The surface this binder covers is a short helix with exposed tryptophan and leucine side chains, flanked by a tyrosine from a neighbouring helix and by an acidic tail. It belongs to the target, a DUF2007 domain-containing protein from Pleurocapsales. Every structure and binding outcome here is predicted by computer, not measured.

Target sequence: MSWIVVRTTQARWEAELMQQILAAYDIPSRVVDIGTGVYCGQGSQAALQVRSQDQWTALLLLSSPEDEN

Starting 80-residue minibinder: RRELKRLAVEFMRELDDLSDEIGQKAFYAMHYILNYAESLEDVEEALSDFRESLEDFSEEDIEEAIEAARNFIEKYEELQ

A model of the two together, with the target as the first chain:
Amino acid sequence: MSWIVVRTTQARWEAELMQQILAAYDIPSRVVDIGTGVYCGQGSQAALQVRSQDQWTALLLLSSPEDEN
Amino acid sequence: RRELKRLAVEFMRELDDLSDEIGQKAFYAMHYILNYAESLEDVEEALSDFRESLEDFSEEDIEEAIEAARNFIEKYEELQ
Repeated sequence: MSWIVVRTTQARWEAELMQQILAAYDIPSRVVDIGTGVYCGQGSQAALQVRSQDQWTALLLLSSPEDEN
Repeated sequence: RRELKRLAVEFMRELDDLSDEIGQKAFYAMHYILNYAESLEDVEEALSDFRESLEDFSEEDIEEAIEAARNFIEKYEELQ
């Protein structure tokens, strides 16, 4: 099992929102700060990661045009 | 709609132990079904295309993918 990045965002809250979307479908994910936090003054950039086996499922859910149900 | 998304996730997860290439093909089929398909015929066409794209894989993998497609169709019909 390995973790892969399916999205990168300019702010951590954006990745956390996507994480909530995946959680609604029981897809485990994690948000990891991307290595510019010391230098960057614009809030922490983040990566949303899923297990490699969930890659295509996560991409499907994040690309759906449905905003809310 | 939410039910359709859950069926799509189930389909994808039935295939999550197969090759990355099969996962990508499954993604395109479900993306079409979730965003563009308007009828059972559209769904059947997308899954037929998915099955046809699998001719270069092992028989075991193809059989698992066909079973997943059959399960999806059965449940999709129940939603209609």

Swaps are always in the binder. Each design is made from the best design so far, initially the starting one, and compared with it.

Q: Binder Met12 lies against target Trp56 and Thr57, and Met30 against target Leu60. What does p.Met12Ile + p.Met30Ile do?

A: The pair is predicted to be strongly deleterious and is dropped. No reliable binding arrangement emerges. Isoleucine branches near the backbone and may fit poorly where flexible methionine sits, though neither swap can be singled out.

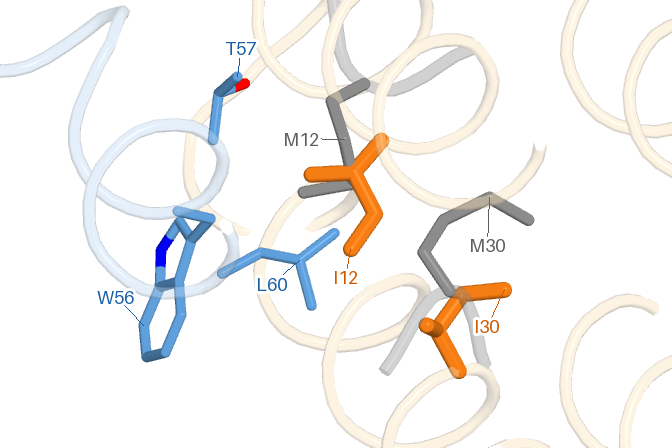
p.Met12Ile + p.Met30Ile near target Trp56, Thr57 and Leu60, with old side chains gray, new ones orange and target residues blue. These views use one predicted model apiece and draw its polar contacts as dashes; a bond that most other predictions lack is treated as absent in the text.

Q: Binder Arg13, near target Arg51, makes a salt bridge to target Asp54 and a hydrogen bond to the Asp26 backbone. Met30 meets target Leu60. How does p.Arg13Glu + p.Met30Val fare?

A: It is predicted to be deleterious, so the start stands. Val30 still reaches target Leu60, but Glu13 loses both polar links and only grazes target Tyr25. A negative charge probably suits the nearby aspartates poorly, although valine may contribute.

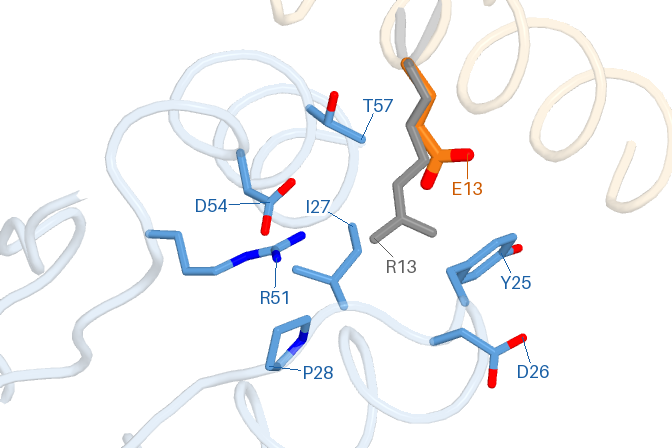
p.Arg13Glu with target Tyr25, Asp26, Arg51 and Asp54.

Q: Binder Ala8 brushes target Leu60, while Met12, a turn along the first helix, meets target Trp56 and Thr57. What about p.Ala8Lys + p.Met12Ile?

A: These swaps are predicted to be strongly deleterious and are discarded. The binder cannot be placed with confidence. Ile12 is the common suspect in both such failures, but a long, charged lysine beside a leucine could also hurt.

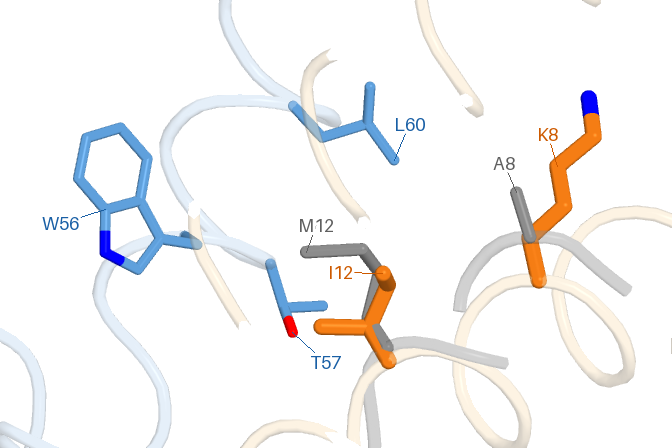
p.Ala8Lys + p.Met12Ile laid onto the earlier design's pose, with target Trp56, Thr57 and Leu60.

Q: At the binder's tip, Arg1 leans on target Glu66 and forms a salt bridge with it. What follows from p.Arg1Asn?

A: The swap is predicted to be beneficial and is carried forward. Asn1 trades the salt bridge for a backbone hydrogen bond with target Asp67. An exposed charge pair between flexible chain ends may be worth little.

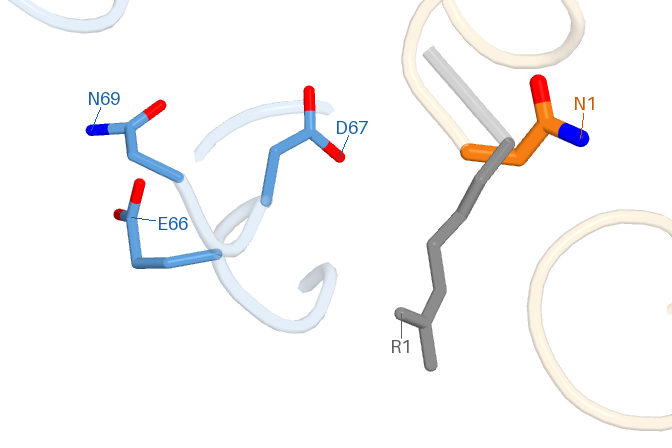
p.Arg1Asn beside target Glu66, Asp67 and Asn69.

Q: Gln24, in the binder's second helix, rests against target Trp56. Does p.Gln24Glu matter?

A: It is predicted to be neutral, and Gln24 stays. Glutamate keeps the same contact, suggesting that shape counts for more than charge here.

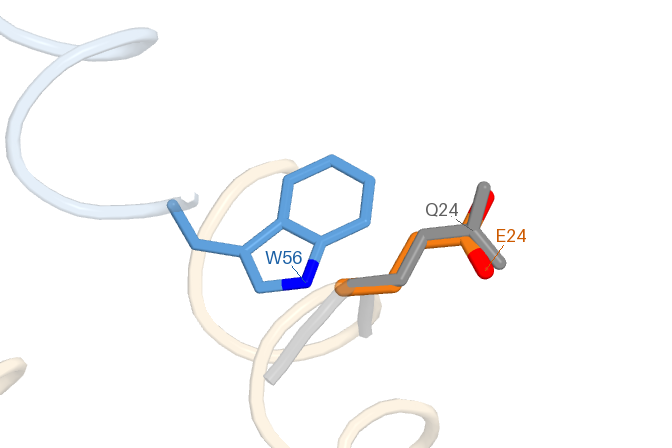
p.Gln24Glu next to target Trp56.

Q: Binder Arg2 skims target Tyr25 and Asp67, and Met30 contacts target Leu60. What comes of p.Arg2Tyr + p.Met30Leu?

A: The predicted effect is neutral, so neither is kept. Tyr2 settles against target Tyr25, Leu30 holds target Leu60, and binder Lys5 reaches target Leu61. Binder Arg13 leaves target Ile27, so gains and losses may cancel.

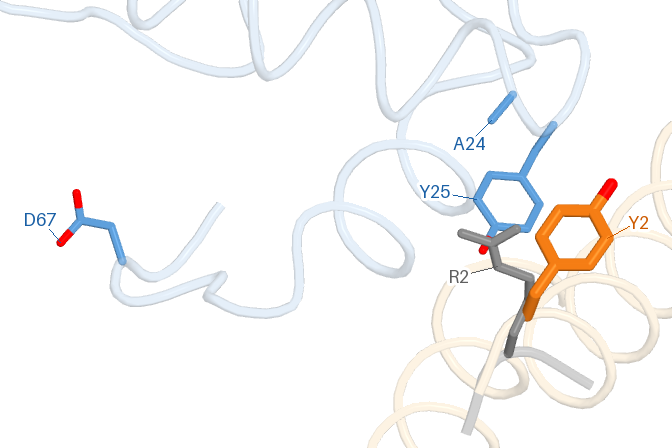
p.Arg2Tyr with target Ala24, Tyr25 and Asp67.

Q: Binder Lys5 lies along target Tyr25 and hydrogen-bonds to the Pro65 backbone. Gly23 just reaches target Trp56. Where does p.Lys5Leu + p.Gly23Trp lead?

A: The combination is predicted to be strongly deleterious and is rejected. No dependable complex forms in the model. Tryptophan may crowd the space glycine leaves for target Trp56, and leucine cannot make lysine's hydrogen bond.

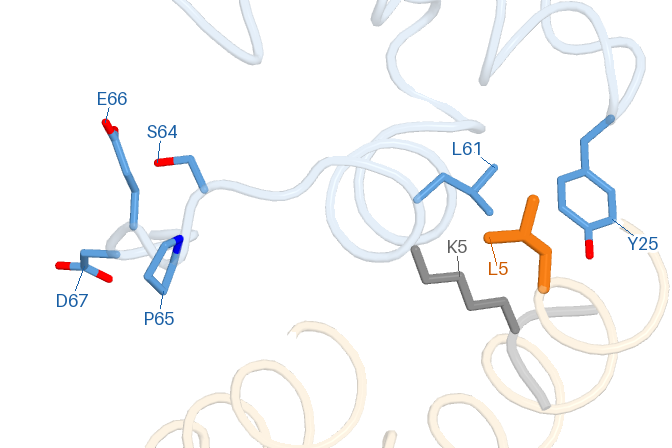
p.Lys5Leu among target Tyr25, Leu61, Ser64 and Pro65.

Q: Binder Asn35, in the second helix, makes faint contact with target Ser64 and Pro65. What does p.Asn35His change?

A: The swap is predicted to be neutral and is not retained. His35 sits against target Ser64 and hydrogen-bonds to it, but an exposed bond may merely replace one with water.

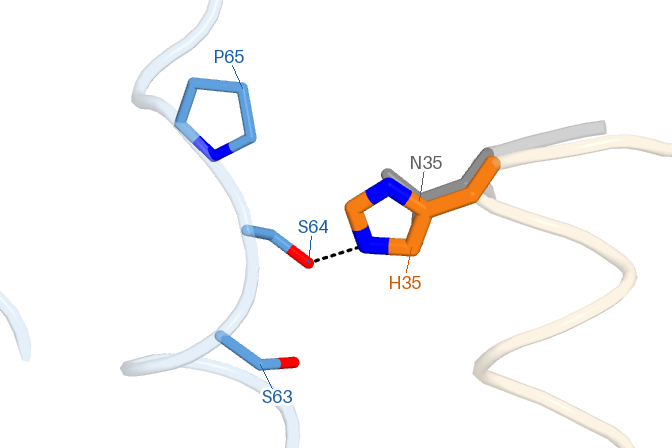
p.Asn35His near target Ser63, Ser64 and Pro65.

Q: Binder Arg6 contacts target Tyr25 and hydrogen-bonds to the Ala24 backbone, while Met30 meets target Leu60. How about p.Arg6Lys + p.Met30Leu?

A: Together they are predicted to be neutral, leaving the best design so far unchanged. Lys6 loses the hydrogen bond, but both new residues keep their nonpolar contacts. Preserving charge at one site and hydrophobicity at the other seems sufficient.

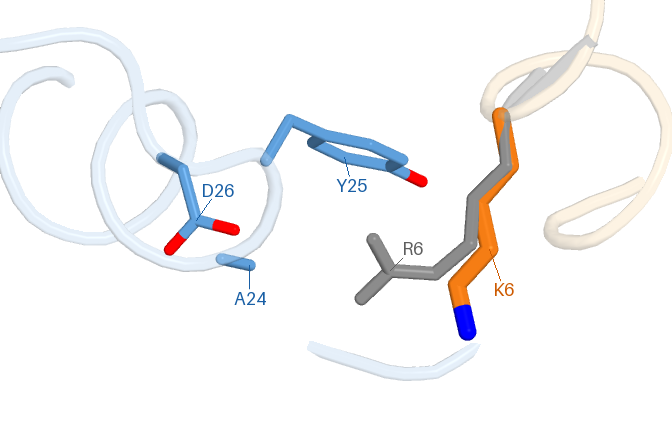
p.Arg6Lys beside target Ala24, Tyr25 and Asp26.

Q: Binder Arg6 engages target Ala24 and Tyr25, whereas Glu10 has no lasting target contact. What happens with p.Arg6Lys + p.Glu10Arg?

A: The prediction is neutral, and the pair is set aside. Lys6 stays against target Tyr25, and Arg10 finds no partner. Extra positive charge apparently offers little without one, even near an acidic surface.

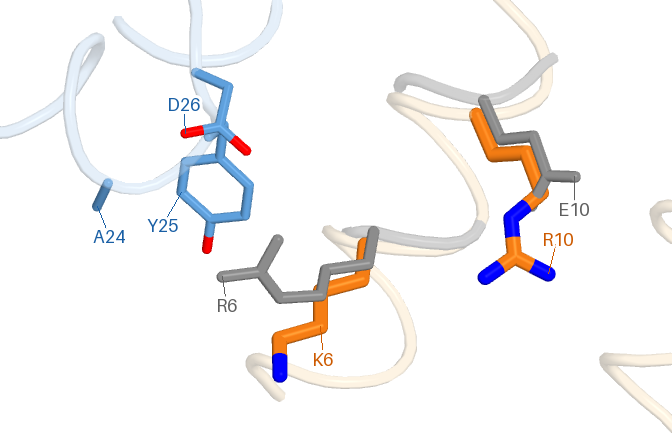
p.Arg6Lys + p.Glu10Arg with target Ala24, Tyr25 and Asp26.

Q: Binder Val9 nestles among target Tyr25, Thr57 and Leu61, and Leu34 rests on target Leu60. What is the effect of p.Val9Ile + p.Leu34Tyr?

A: It is predicted to be strongly deleterious, and both originals stay. Ile9 adds target Leu60, but Tyr34 leaves that leucine for target Ser64. Binder Lys5 and Arg6 also lose target Tyr25. The added bulk may shift the binder, with either swap responsible.

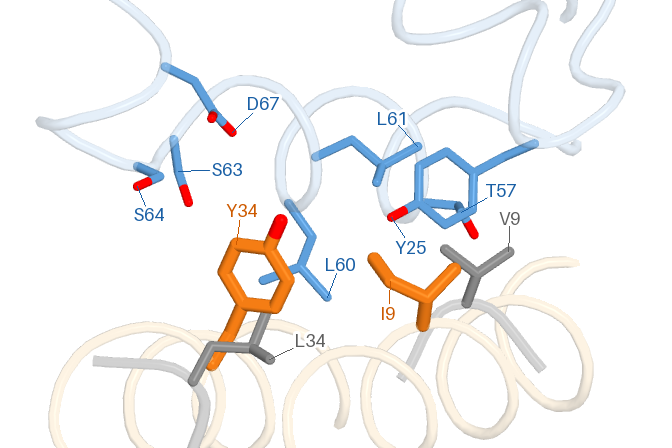
p.Val9Ile + p.Leu34Tyr with target Tyr25, Thr57, Leu60, Leu61 and Ser64.

Q: The binder's own Arg51, in its third helix, has no consistent contact with the target. What does p.Arg51Val do?

A: This swap is predicted to be neutral and is not adopted. Valine does not engage the target either, which probably explains why so large a chemical change matters so little.

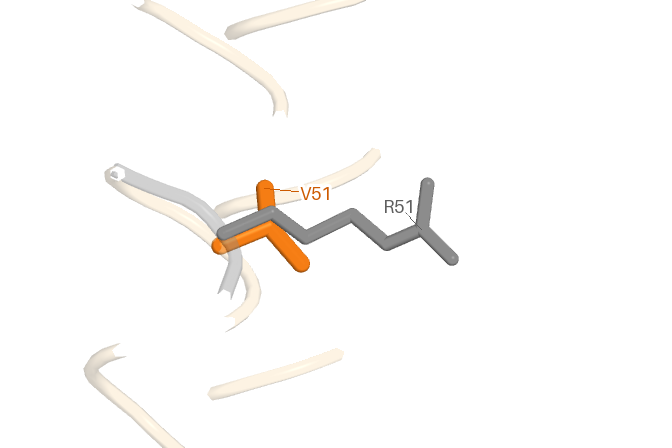
p.Arg51Val, with no target residue close enough to draw.

Q: Binder Leu34 makes a hydrophobic contact with target Leu60. How does p.Leu34Trp fare?

A: A strongly deleterious effect is predicted, so leucine remains. Like Tyr34, Trp34 abandons target Leu60 for Ser64. This isolated swap suggests that large rings fit poorly here, and that tyrosine could explain much of the earlier loss.

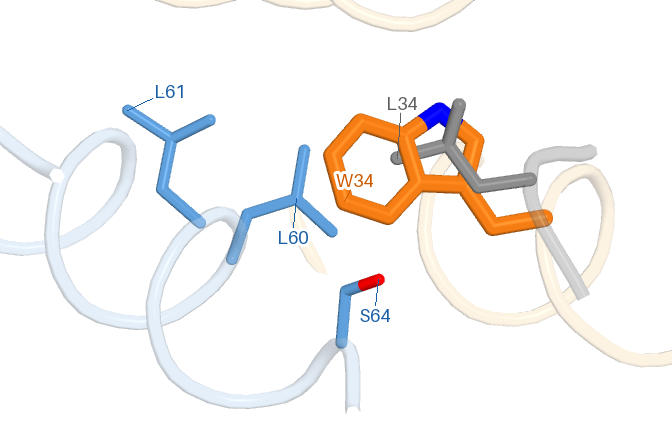
p.Leu34Trp near target Leu60, Leu61 and Ser64.

Q: Binder Lys5 touches target Tyr25 and bonds to the Pro65 backbone, while Val9 meets target Tyr25, Thr57 and Leu61. What of p.Lys5Arg + p.Val9Ile?

A: The pair is predicted to be deleterious and is dropped. Arg5 hydrogen-bonds to target Tyr25, Ser64 and the Leu61 backbone, and Ile9 keeps valine's partners. However, binder Arg6 loses its bond to target Ala24, and Arg13 slips off target Ile27. Larger side chains may displace the first helix in a way the new bonds cannot repay.

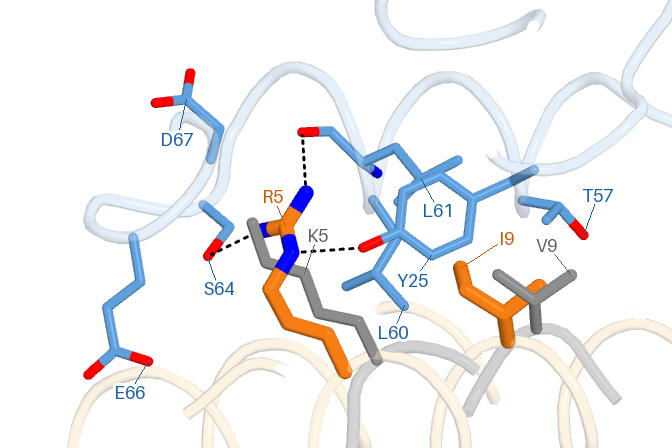
p.Lys5Arg + p.Val9Ile among target Tyr25, Thr57, Leu61 and Ser64.

Q: Binder Arg6 bonds to the target's Ala24 backbone and leans on Tyr25, while Asn35 grazes target Ser64 and Pro65. What results from p.Arg6Lys + p.Asn35His?

A: These swaps are predicted to be beneficial and join Asn1 in the best design so far. Lys6 only brushes target Tyr25, while His35 hydrogen-bonds to target Ser63 and lies against Ser64 and Pro65. Binder His31 and Tyr36 gain hydrogen bonds to the target backbone at Ser64 and Pro65, respectively.

His35 alone is predicted to be neutral, as are the other pairs containing Lys6, so the gain seems to need both. Perhaps a looser hold on target Ala24 and Tyr25 lets the second helix settle against the tail.

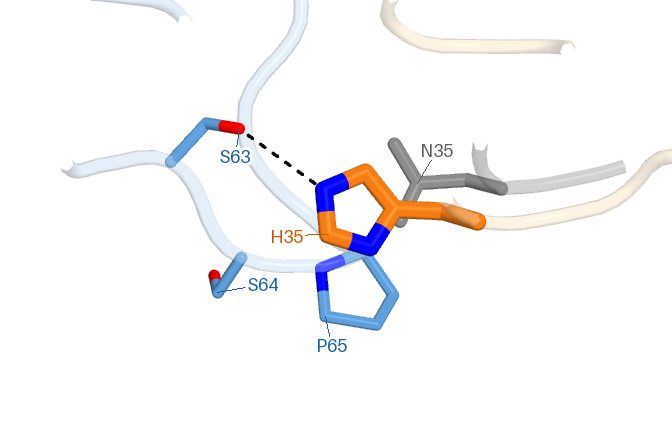
p.Asn35His with target Ser63, Ser64 and Pro65.

Q: Binder Lys5 now rests on target Tyr25 without its backbone bond, and Gly23 still skims target Trp56. What does p.Lys5Leu + p.Gly23Trp do in this setting?

A: Again it is predicted to be strongly deleterious and is rejected. The binder's position becomes uncertain. The added tail contacts apparently cannot offset crowding at position 23, the loss of lysine, or both.

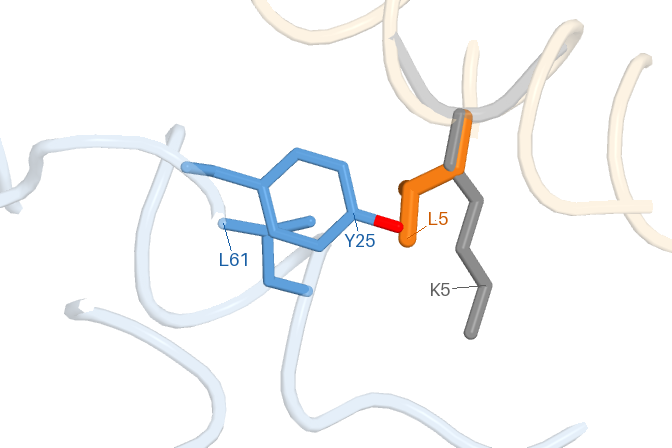
p.Lys5Leu laid onto the earlier design's pose, with target Tyr25 and Leu61.

Q: Binder Tyr28 lies against target Glu68 and Asn69, at the tail's end. Does p.Tyr28Phe make a difference?

A: Removing the hydroxyl is predicted to be deleterious, so tyrosine stays. Phe28 has no lasting target contact, binder His31 loses its bond to target Ser64, and His35 moves its bond from target Ser63 to Ser64. The hydroxyl probably helps position this polar tail.

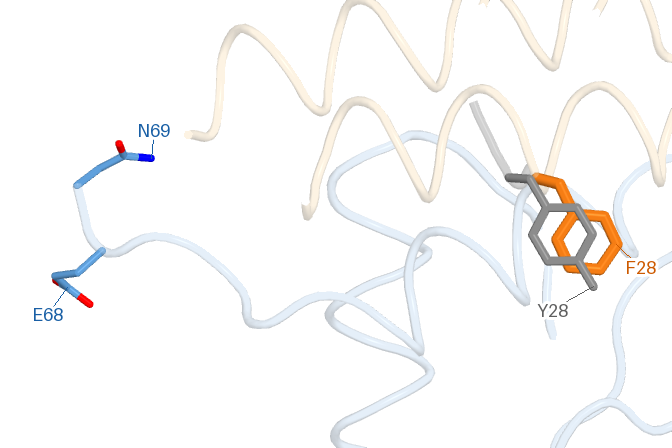
p.Tyr28Phe beside target Glu68 and Asn69.

Q: Binder Met12 now touches target Trp56, Thr57 and Leu60. What comes of p.Met12His?

A: Histidine is predicted to be neutral, and methionine is retained. His12 keeps target Trp56 and Thr57 but loses Leu60, while binder Arg2 gains target Tyr25 and Lys5 gains target Leu61. A flat, polar ring seems an adequate neighbour for the tryptophan.

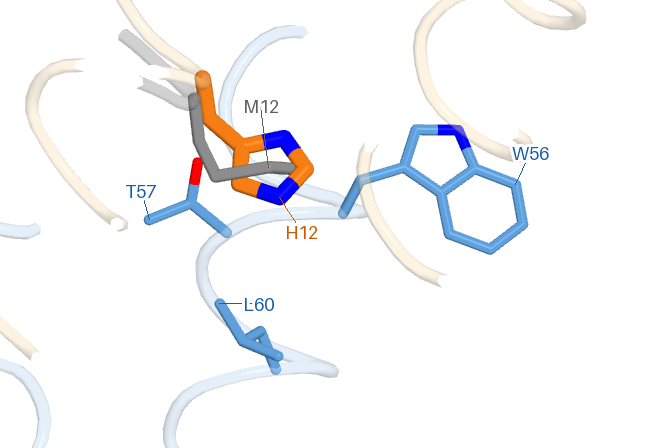
p.Met12His with target Trp56, Thr57 and Leu60.

Q: Binder Met12 meets target Trp56, Thr57 and Leu60. His31 bonds to the target backbone at Ser64 and Asp67 and rests against Pro65 and Asp67. How does p.Met12Leu + p.His31Asn turn out?

A: It is predicted to be strongly deleterious and is discarded. Leu12 loses target Trp56, Asn31 only grazes target Leu60 and Ser63, and binder His35 lets go of the tail. Asparagine may be too short to replace histidine, but the lost tryptophan contact could matter too.

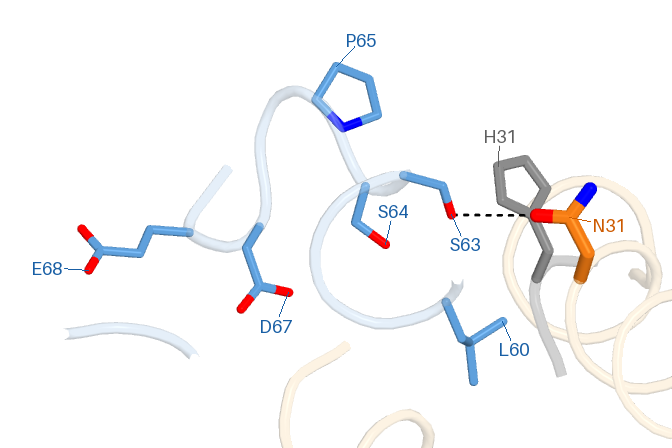
p.His31Asn near target Leu60, Ser63, Ser64, Pro65 and Asp67.

The best design overall carries p.Arg1Asn + p.Arg6Lys + p.Asn35His. Relative to the start, this set is predicted to be strongly beneficial, and the interface is modelled with confidence.

Final sequence: NRELKKLAVEFMRELDDLSDEIGQKAFYAMHYILHYAESLEDVEEALSDFRESLEDFSEEDIEEAIEAARNFIEKYEELQ

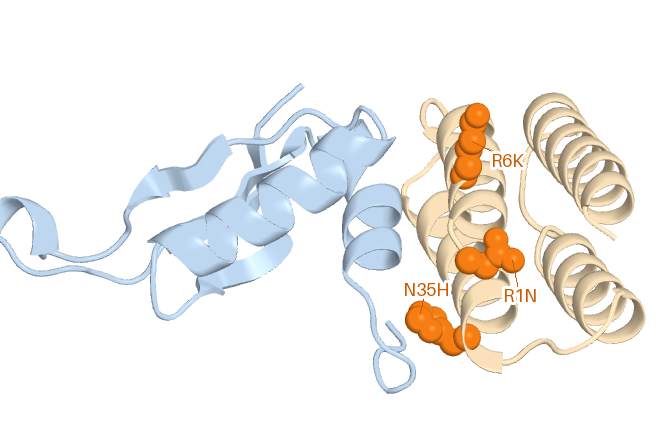
The final complex, with the target pale blue, the binder pale orange and side chains that differ from the start as orange spheres.

The predictions favor a closely fitted hydrophobic centre. Binder Val9, Met12, Phe27, Met30 and Leu34 cover the target helix around Trp56, Thr57, Leu60 and Leu61, while binder Asp20 hydrogen-bonds to that tryptophan. Position 12 accepts methionine or histidine, position 30 appears to accept leucine, and position 34 favors leucine over large rings.

Around that centre, they favor polar side chains: binder Lys5 along target Tyr25, Arg13 at the target's Asp26 backbone, and Asn1 at the binder's tip. Binder Tyr28, His31, His35 and Tyr36 line the target's tail with rings capable of hydrogen bonding, with His35 helping when paired with Lys6.

The predictions argue directly against tryptophan at binder position 34 and phenylalanine at 28. From paired swaps only, they also urge caution with leucine or arginine at 5, lysine at 8, isoleucine at 9, isoleucine or leucine at 12, glutamate at 13, bulk at 23, isoleucine or valine at 30, and asparagine at 31.